Shaping a minibinder against guanylate kinase

We begin with an 85-residue minibinder that lays two helices against guanylate kinase from Bacillales.

Here is the target: MYSLKEKEIIFVFTGPDGSGRKTVSKLVGESTLHMKGVISYTTRERRHYETEGEDYHYISKDEFESARNNGEFLESVEVDGNLYGIKEQDIKNTFEEKGCIYLVLNTEGAEILKKLYGDKVIRFFVYADRNTVMERQKERGDTPEIIERHLAHYDQDMAYKEECEHIFENYKLDHIAFEVTNTIEHYFKLKLEEKAAKKELL

And here is the starting design: MTKEEIEKEVREFYRKFLKIKVFFKEKSPKPSEDFQEVAKKTAELFYKLQDLLANDSDIEDIKEVLEELKKSMKELEEFEEREKQ

Modelled complex:
Amino acid sequence: MYSLKEKEIIFVFTGPDGSGRKTVSKLVGESTLHMKGVISYTTRERRHYETEGEDYHYISKDEFESARNNGEFLESVEVDGNLYGIKEQDIKNTFEEKGCIYLVLNTEGAEILKKLYGDKVIRFFVYADRNTVMERQKERGDTPEIIERHLAHYDQDMAYKEECEHIFENYKLDHIAFEVTNTIEHYFKLKLEEKAAKKELL
Amino acid sequence: MTKEEIEKEVREFYRKFLKIKVFFKEKSPKPSEDFQEVAKKTAELFYKLQDLLANDSDIEDIKEVLEELKKSMKELEEFEEREKQ
């Protein structure tokens, strides 16, 4: 398992599907902090609005199981018969490339990461009310069947809100991205202060 | 100009930067390579300013990067104005 270095932080964006957590994370990560997202692998079919290597790496179930049997996944979950996972090597490579990372995970995946790395994982819960989530799923072209499956998870996802370090309602994209960035910058300031304090003790 | 005044100005520039990025995301599904390059440079300047401010760096070094940020933000505003026409 990759051991996080002293100043490495993982920001995890979680919340109900359709809340805009991917959009917020990408806008923030590309805009000011040079954060890079670590892309999950999935066995589900790519949706027409999704892009290989940006939303997911789309692989077969056999490929997923092979990688899992080789111990390649740091985190893996099953949602509605489809498998999702984050590879440990991708986390390591992304920290070497950019120095800061974010993940977009469902609530189960967020909890797995928090248990693995403790205080080095900061969970951002991004949400909107049920009707807003449903309308966004509809607008992006999800079928009624897919919308029903995602909404069946809504109440369970919302129950995770109080477990997260920070909670954001996504009512206006640029406003919420600004608030998220300020929060991330606060963590960078705290890390610098901790480092300075340790130097004085040594 | 005090460090607090600079921090406030940087936050206002960052708010503008986000609005411009959202504008292009909603209006132009494939922004030009020139826009993307200036946006990337602008993000790097924000990161550099954050680092300098967090390390309590010399105010003249901070002001120098701030001037670079102002120039890149003007370029982004010009891209936005052209797209609105």

Every structure is a model, and every verdict on binding comes from a prediction about the interface, with nothing measured.

On the binder's first helix, R11, Y14, R15 and L18 gather around the target's F178, while V22 meets its L173 and D174. On the second helix, A43, Y47 and Q50 rest against the target's S31, L33 and E185, respectively. Each round makes its swaps in the running best, beginning with this design.

1. We try R11V and Q50H together, where R11 leans on the target's F178 and Q50 on its E185. The pair is predicted to be harmful and is dropped. The variant cannot be placed reliably on the target, and we cannot tell which swap is responsible.

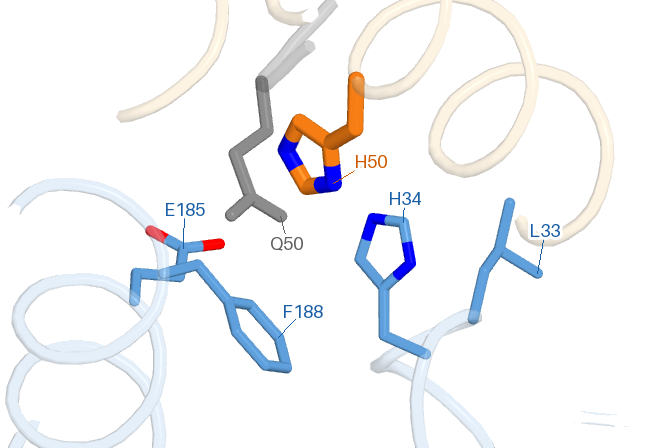
Q50H near target residues L33, H34, E185 and F188, with the old side chain gray, the new one orange and the target's residues blue. Only one of the repeated predictions is pictured each time, with dashes for its possible hydrogen bonds; the text counts only contacts that most of the models share.

2. V22A trims the first-helix valine lying against the target's L173 and D174. It scores below the running best, so valine stays. No trustworthy pose emerges, but alanine may be too small to cover that patch.

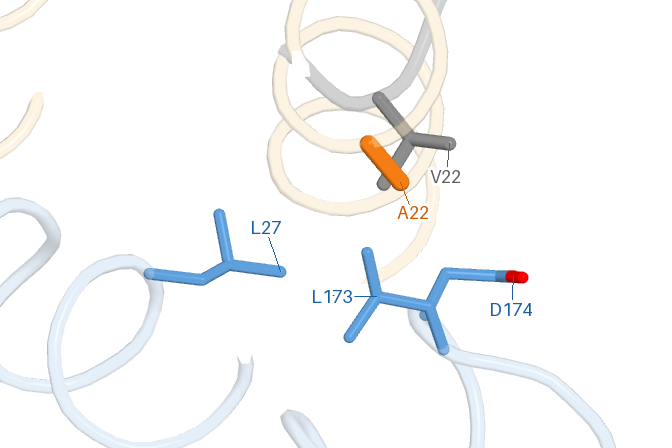
V22A with target residues L27, L173 and D174.

3. On the second helix, A54V enlarges an alanine that just grazes the target's L192. The swap is predicted to be harmless, with no gain, and is left behind. Valine does settle against L192, but that added greasy contact apparently counts for little.

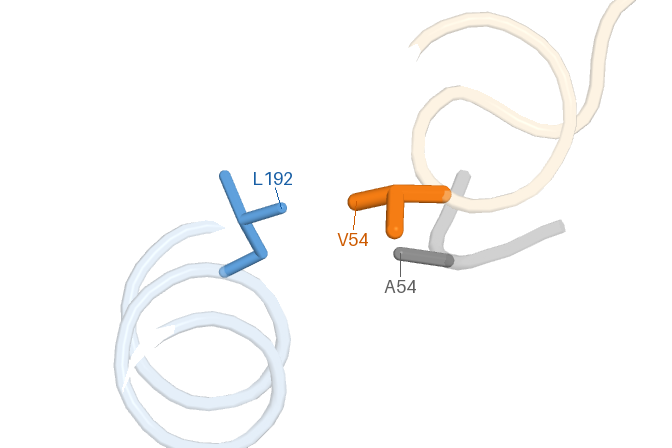
A54V beside the target's L192.

4. F46L replaces a second-helix ring that only brushes the target's S31. The variant scores level with the running best, and we keep F46. Leucine and the binder's Y47 now meet the target's T32, and R11 forms a salt bridge to its E185, all without evident benefit.

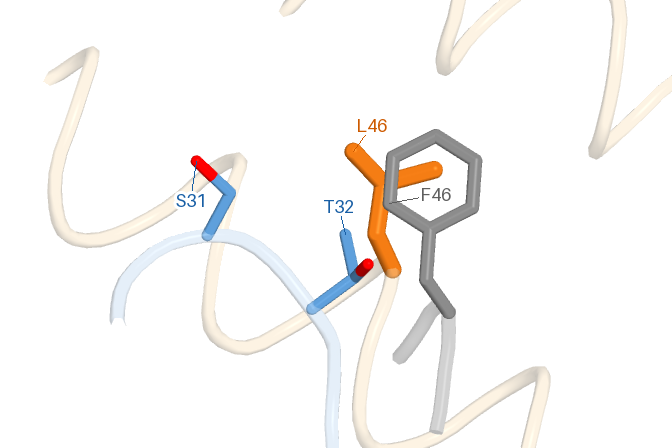
F46L with target residues S31 and T32.

5. Next come A43I and N55L on the second helix, where A43 touches the target's S31 and N55 hardly reaches its L192. This design scores far above the running best and takes its place. I43 spreads across the target's S31 and the adjoining loop residues T32 and L33, while L55 finds no lasting partner. The binder's Y47 gains contact with T32 and a hydrogen bond to E185, and Y14 moves its hydrogen bond from the target's T181 to the backbone of S31. Isoleucine plausibly fills space beside the loop, though neither swap is tested alone.

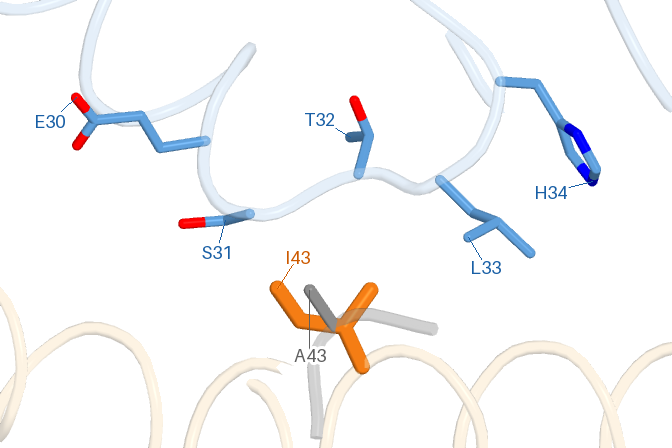
A43I alongside the target's E30 through H34.

6. Back on the first helix, L18F changes a leucine nestled against the target's L27, A177 and F178. The swap is predicted to be helpful, and we carry it forward. The ring keeps those neighbours and reaches S31, D174 and T181 too. The binder's Y14 now hydrogen-bonds to E185 instead of S31, K21 trades a backbone bond to E30 for a salt bridge, and F17 leaves S31. Broader coverage of the target's helices may explain the gain.

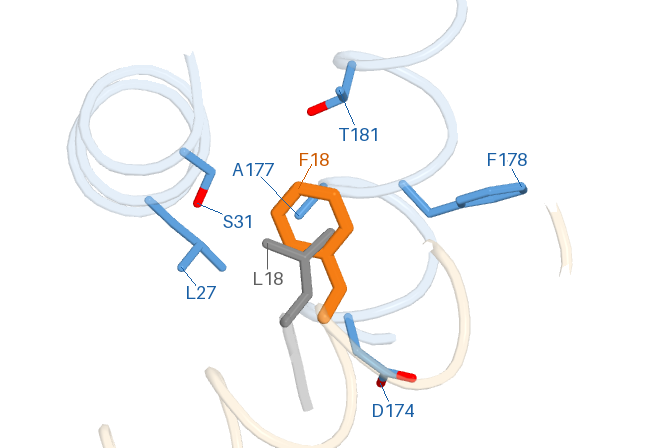
L18F among target residues L27, S31, D174, A177, F178 and T181.

7. Now we pair Y14F with F18H. Y14 lies against the target's F178, T181 and E185, hydrogen-bonding to the last, and F18 covers the patch we just saw. The result scores far below the running best and is discarded, with no dependable pose to inspect. Polar histidine may sit poorly on a largely greasy patch, and the lost hydroxyl at 14 may matter too, but we cannot separate them.

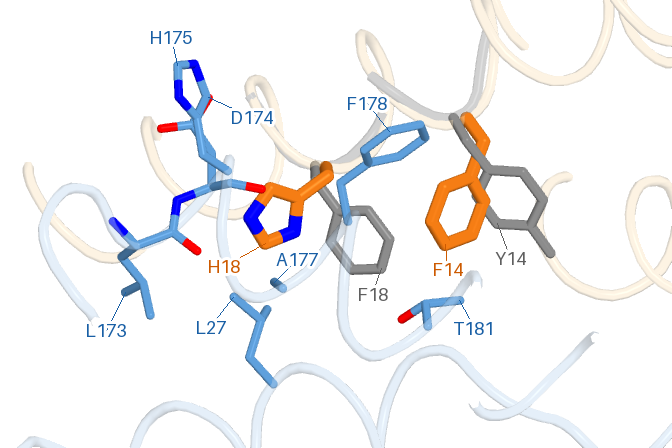
F18H and Y14F laid onto the earlier design's pose, with target residues including L27, A177, F178 and T181.

8. Y14K changes that same tyrosine, with its hydrogen bond to the target's E185, on its own. Lysine scores above the running best and is kept. It still lies along the target's F178, and now makes a hydrogen bond to N182 and a salt bridge to E185, while the binder's Q50 goes from hydrogen-bonding E185 to simply touching it. Lysine probably suits this spot by offering a hydrocarbon stem to the ring and a positive tip to the acid.

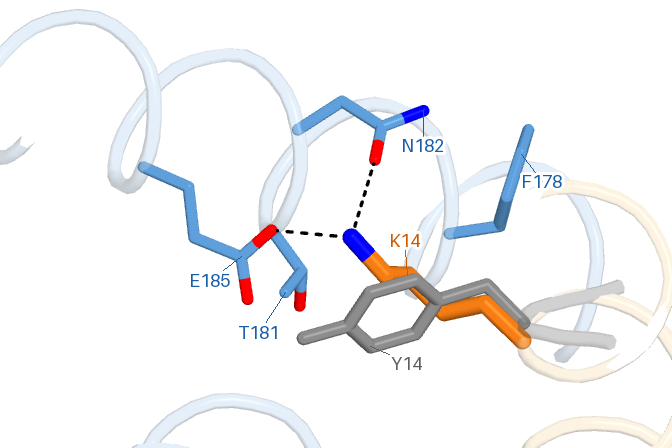
Y14K with target residues F178, T181, N182 and E185.

9. Y47F removes the hydroxyl from a second-helix tyrosine that contacts the target's T32, L33, H34 and F188 and hydrogen-bonds to its E185. The prediction is essentially unchanged, so tyrosine stays. Phenylalanine holds only L33 and F188, which suggests the hydrogen bond is dispensable.

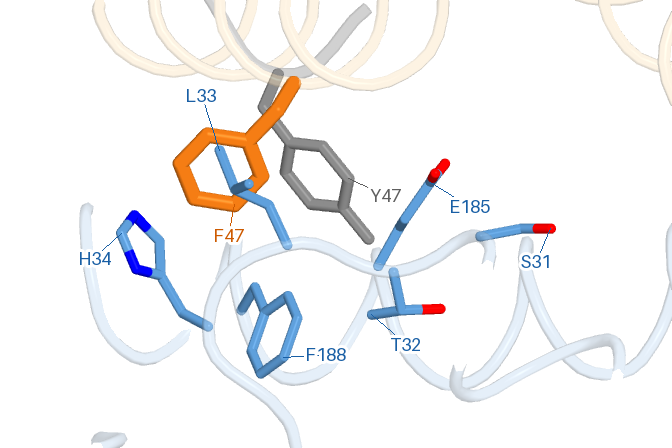
Y47F near the target's S31 through H34, E185 and F188.

10. R15K exchanges one positive residue for another where the first helix rests on the target's F178. This is predicted to be harmless but no better, and is not adopted here. Lysine touches F178 too, so either long stem seems to serve.

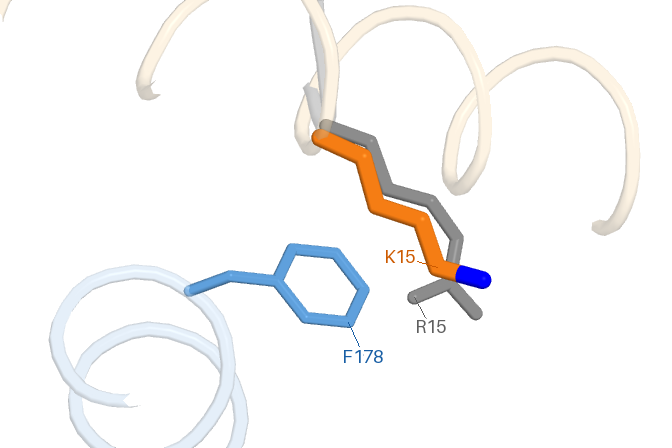
R15K beside the target's F178.

11. With Y47H we return to the tyrosine spanning the target's loop, E185 and F188. Histidine scores about even with the running best, which stands. It contacts T32 and L33 and hydrogen-bonds to the L33 backbone, perhaps making up for its shorter reach.

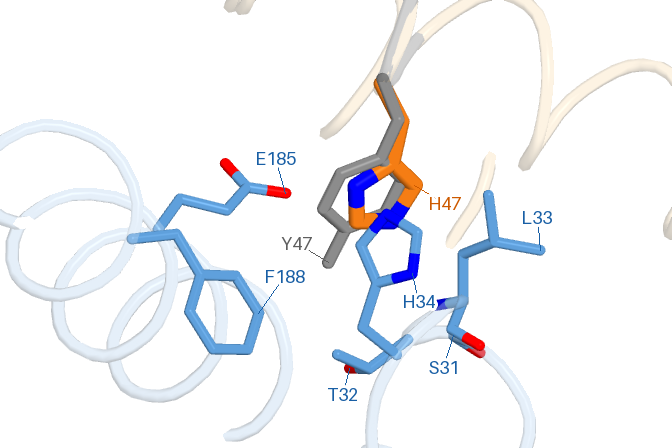
Y47H with target residues S31 through H34, E185 and F188.

12. We combine R15K with F46R. R15 rests on the target's F178, while F46 by now has no consistent target contact. Together they are predicted to be helpful, and both go forward. K15 stays on F178, R46 makes a hydrogen bond to the target's S31 backbone and a salt bridge to its E185, and Q50 regains its hydrogen bond to E185. Since R15K alone makes no difference, the gain likely comes from R46 linking those two parts of the target.

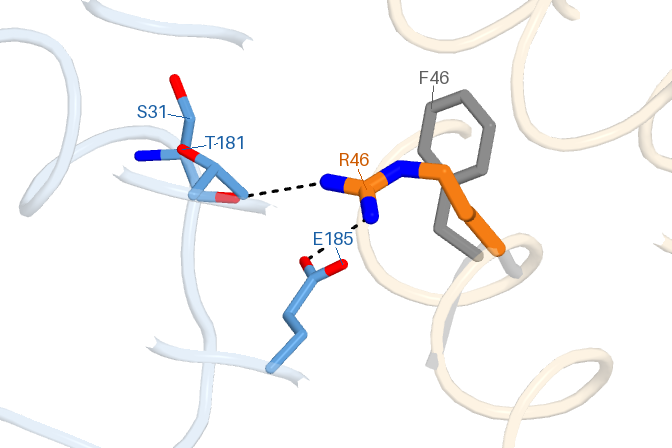
F46R with target residues S31, T181 and E185.

13. K15M and F18L alter the lysine on the target's F178 and the ring covering the patch around its L27 and A177. The pair scores on a par with the running best and is set aside. Leucine retreats to L27, A177 and F178, while methionine covers D174, H175 and F178. The binder's K14 gains a hydrogen bond to T181, F17 returns to S31, and K19 nears the target's like-charged K172. Since round 6 favors the ring, gains and losses may be cancelling.

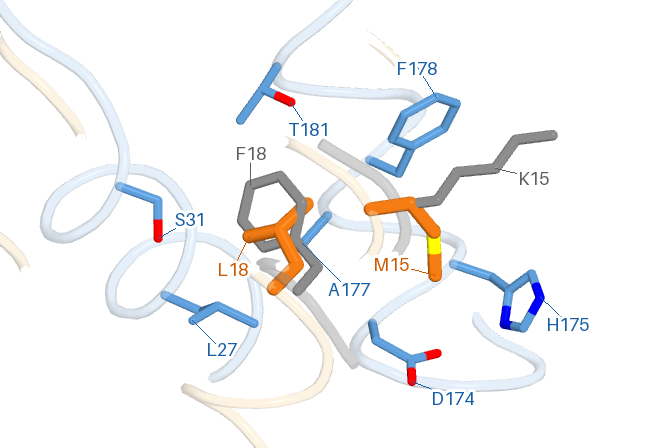
F18L and K15M among target residues including L27, D174, H175, A177 and F178.

14. Y47A removes the whole ring that lies across the target's loop, E185 and F188. Even this is predicted to be harmless, though the running best keeps tyrosine. Alanine touches only L33, so the tyrosine's wide footprint seems to contribute little.

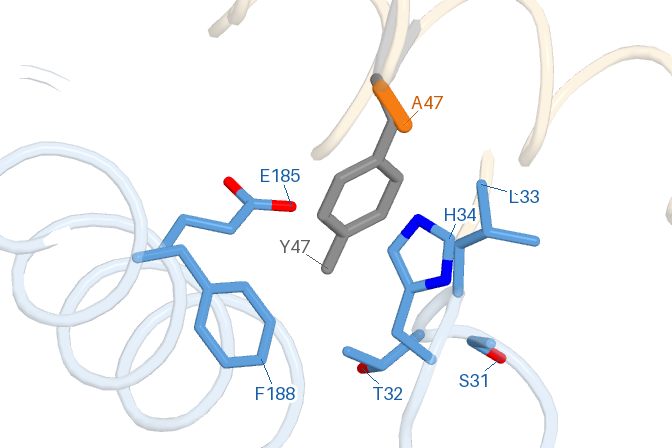
Y47A near target residues S31 through H34, E185 and F188.

15. Now take K21I and R46H. K21 touches the target's L27 and pairs with its E30, while R46 links its S31 and E185. The variant scores much the same as the running best and is not retained. I21 only skims L27, H46 hydrogen-bonds to E185, and K14 gains a hydrogen bond to T181, while the binder's K25, Q50 and A54 lose contacts. Both replaced residues give up salt bridges, and the contacts do not clearly explain why that costs so little.

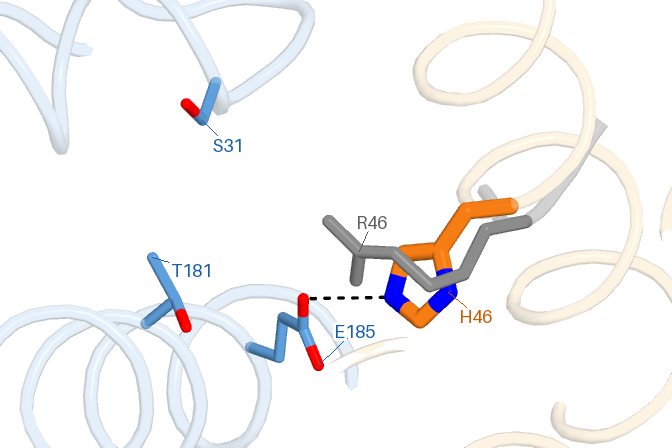
R46H with target residues S31, T181 and E185.

16. K19Y and L55M change a lysine at the fringe of the target's D174 and a leucine that now rests on its L192. The combination is predicted to be harmful, and we drop it. Y19 presses on D174, M55 keeps L192, and K14 adds contacts with T181 and E185, but the binder's K21 loses L27 and E30, and V22 loses L173. The bulky ring may shift the first helix, though methionine could share the blame.

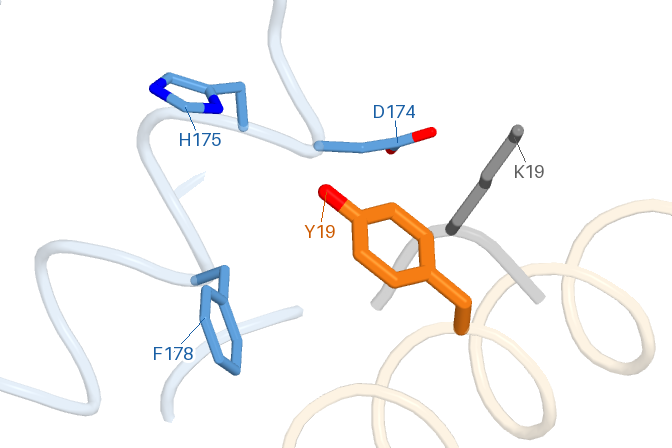
K19Y with target residues D174, H175 and F178.

The overall best comes from round 12 and carries Y14K, R15K, L18F, A43I, F46R and N55L. It scores far above the start, with a confidently predicted interface.

Here is its sequence: MTKEEIEKEVREFKKKFFKIKVFFKEKSPKPSEDFQEVAKKTIELRYKLQDLLALDSDIEDIKEVLEELKKSMKELEEFEEREKQ

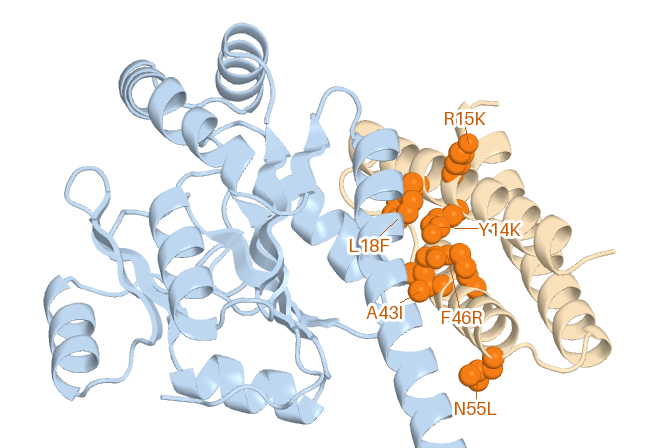
The whole final complex, with the target pale blue, the binder pale orange and side chains that differ from the start as orange spheres.

So what does this target want? On the binder's first helix, the predictions favor a large hydrophobic residue at 18 against the target's L27, A177 and F178, a long side chain at 15, and valine over alanine at 22. On the second, they favor isoleucine at 43 against the target's loop, at least alongside leucine at 55. Around the target's E185, they favor lysine at 14 and a hydrogen-bond donor such as arginine at 46. Position 47 tolerates much, and extra bulk at 54 buys nothing. The predictions argue against shrinking V22, and against the pairs R11V with Q50H, K19Y with L55M and, most strongly, Y14F with F18H.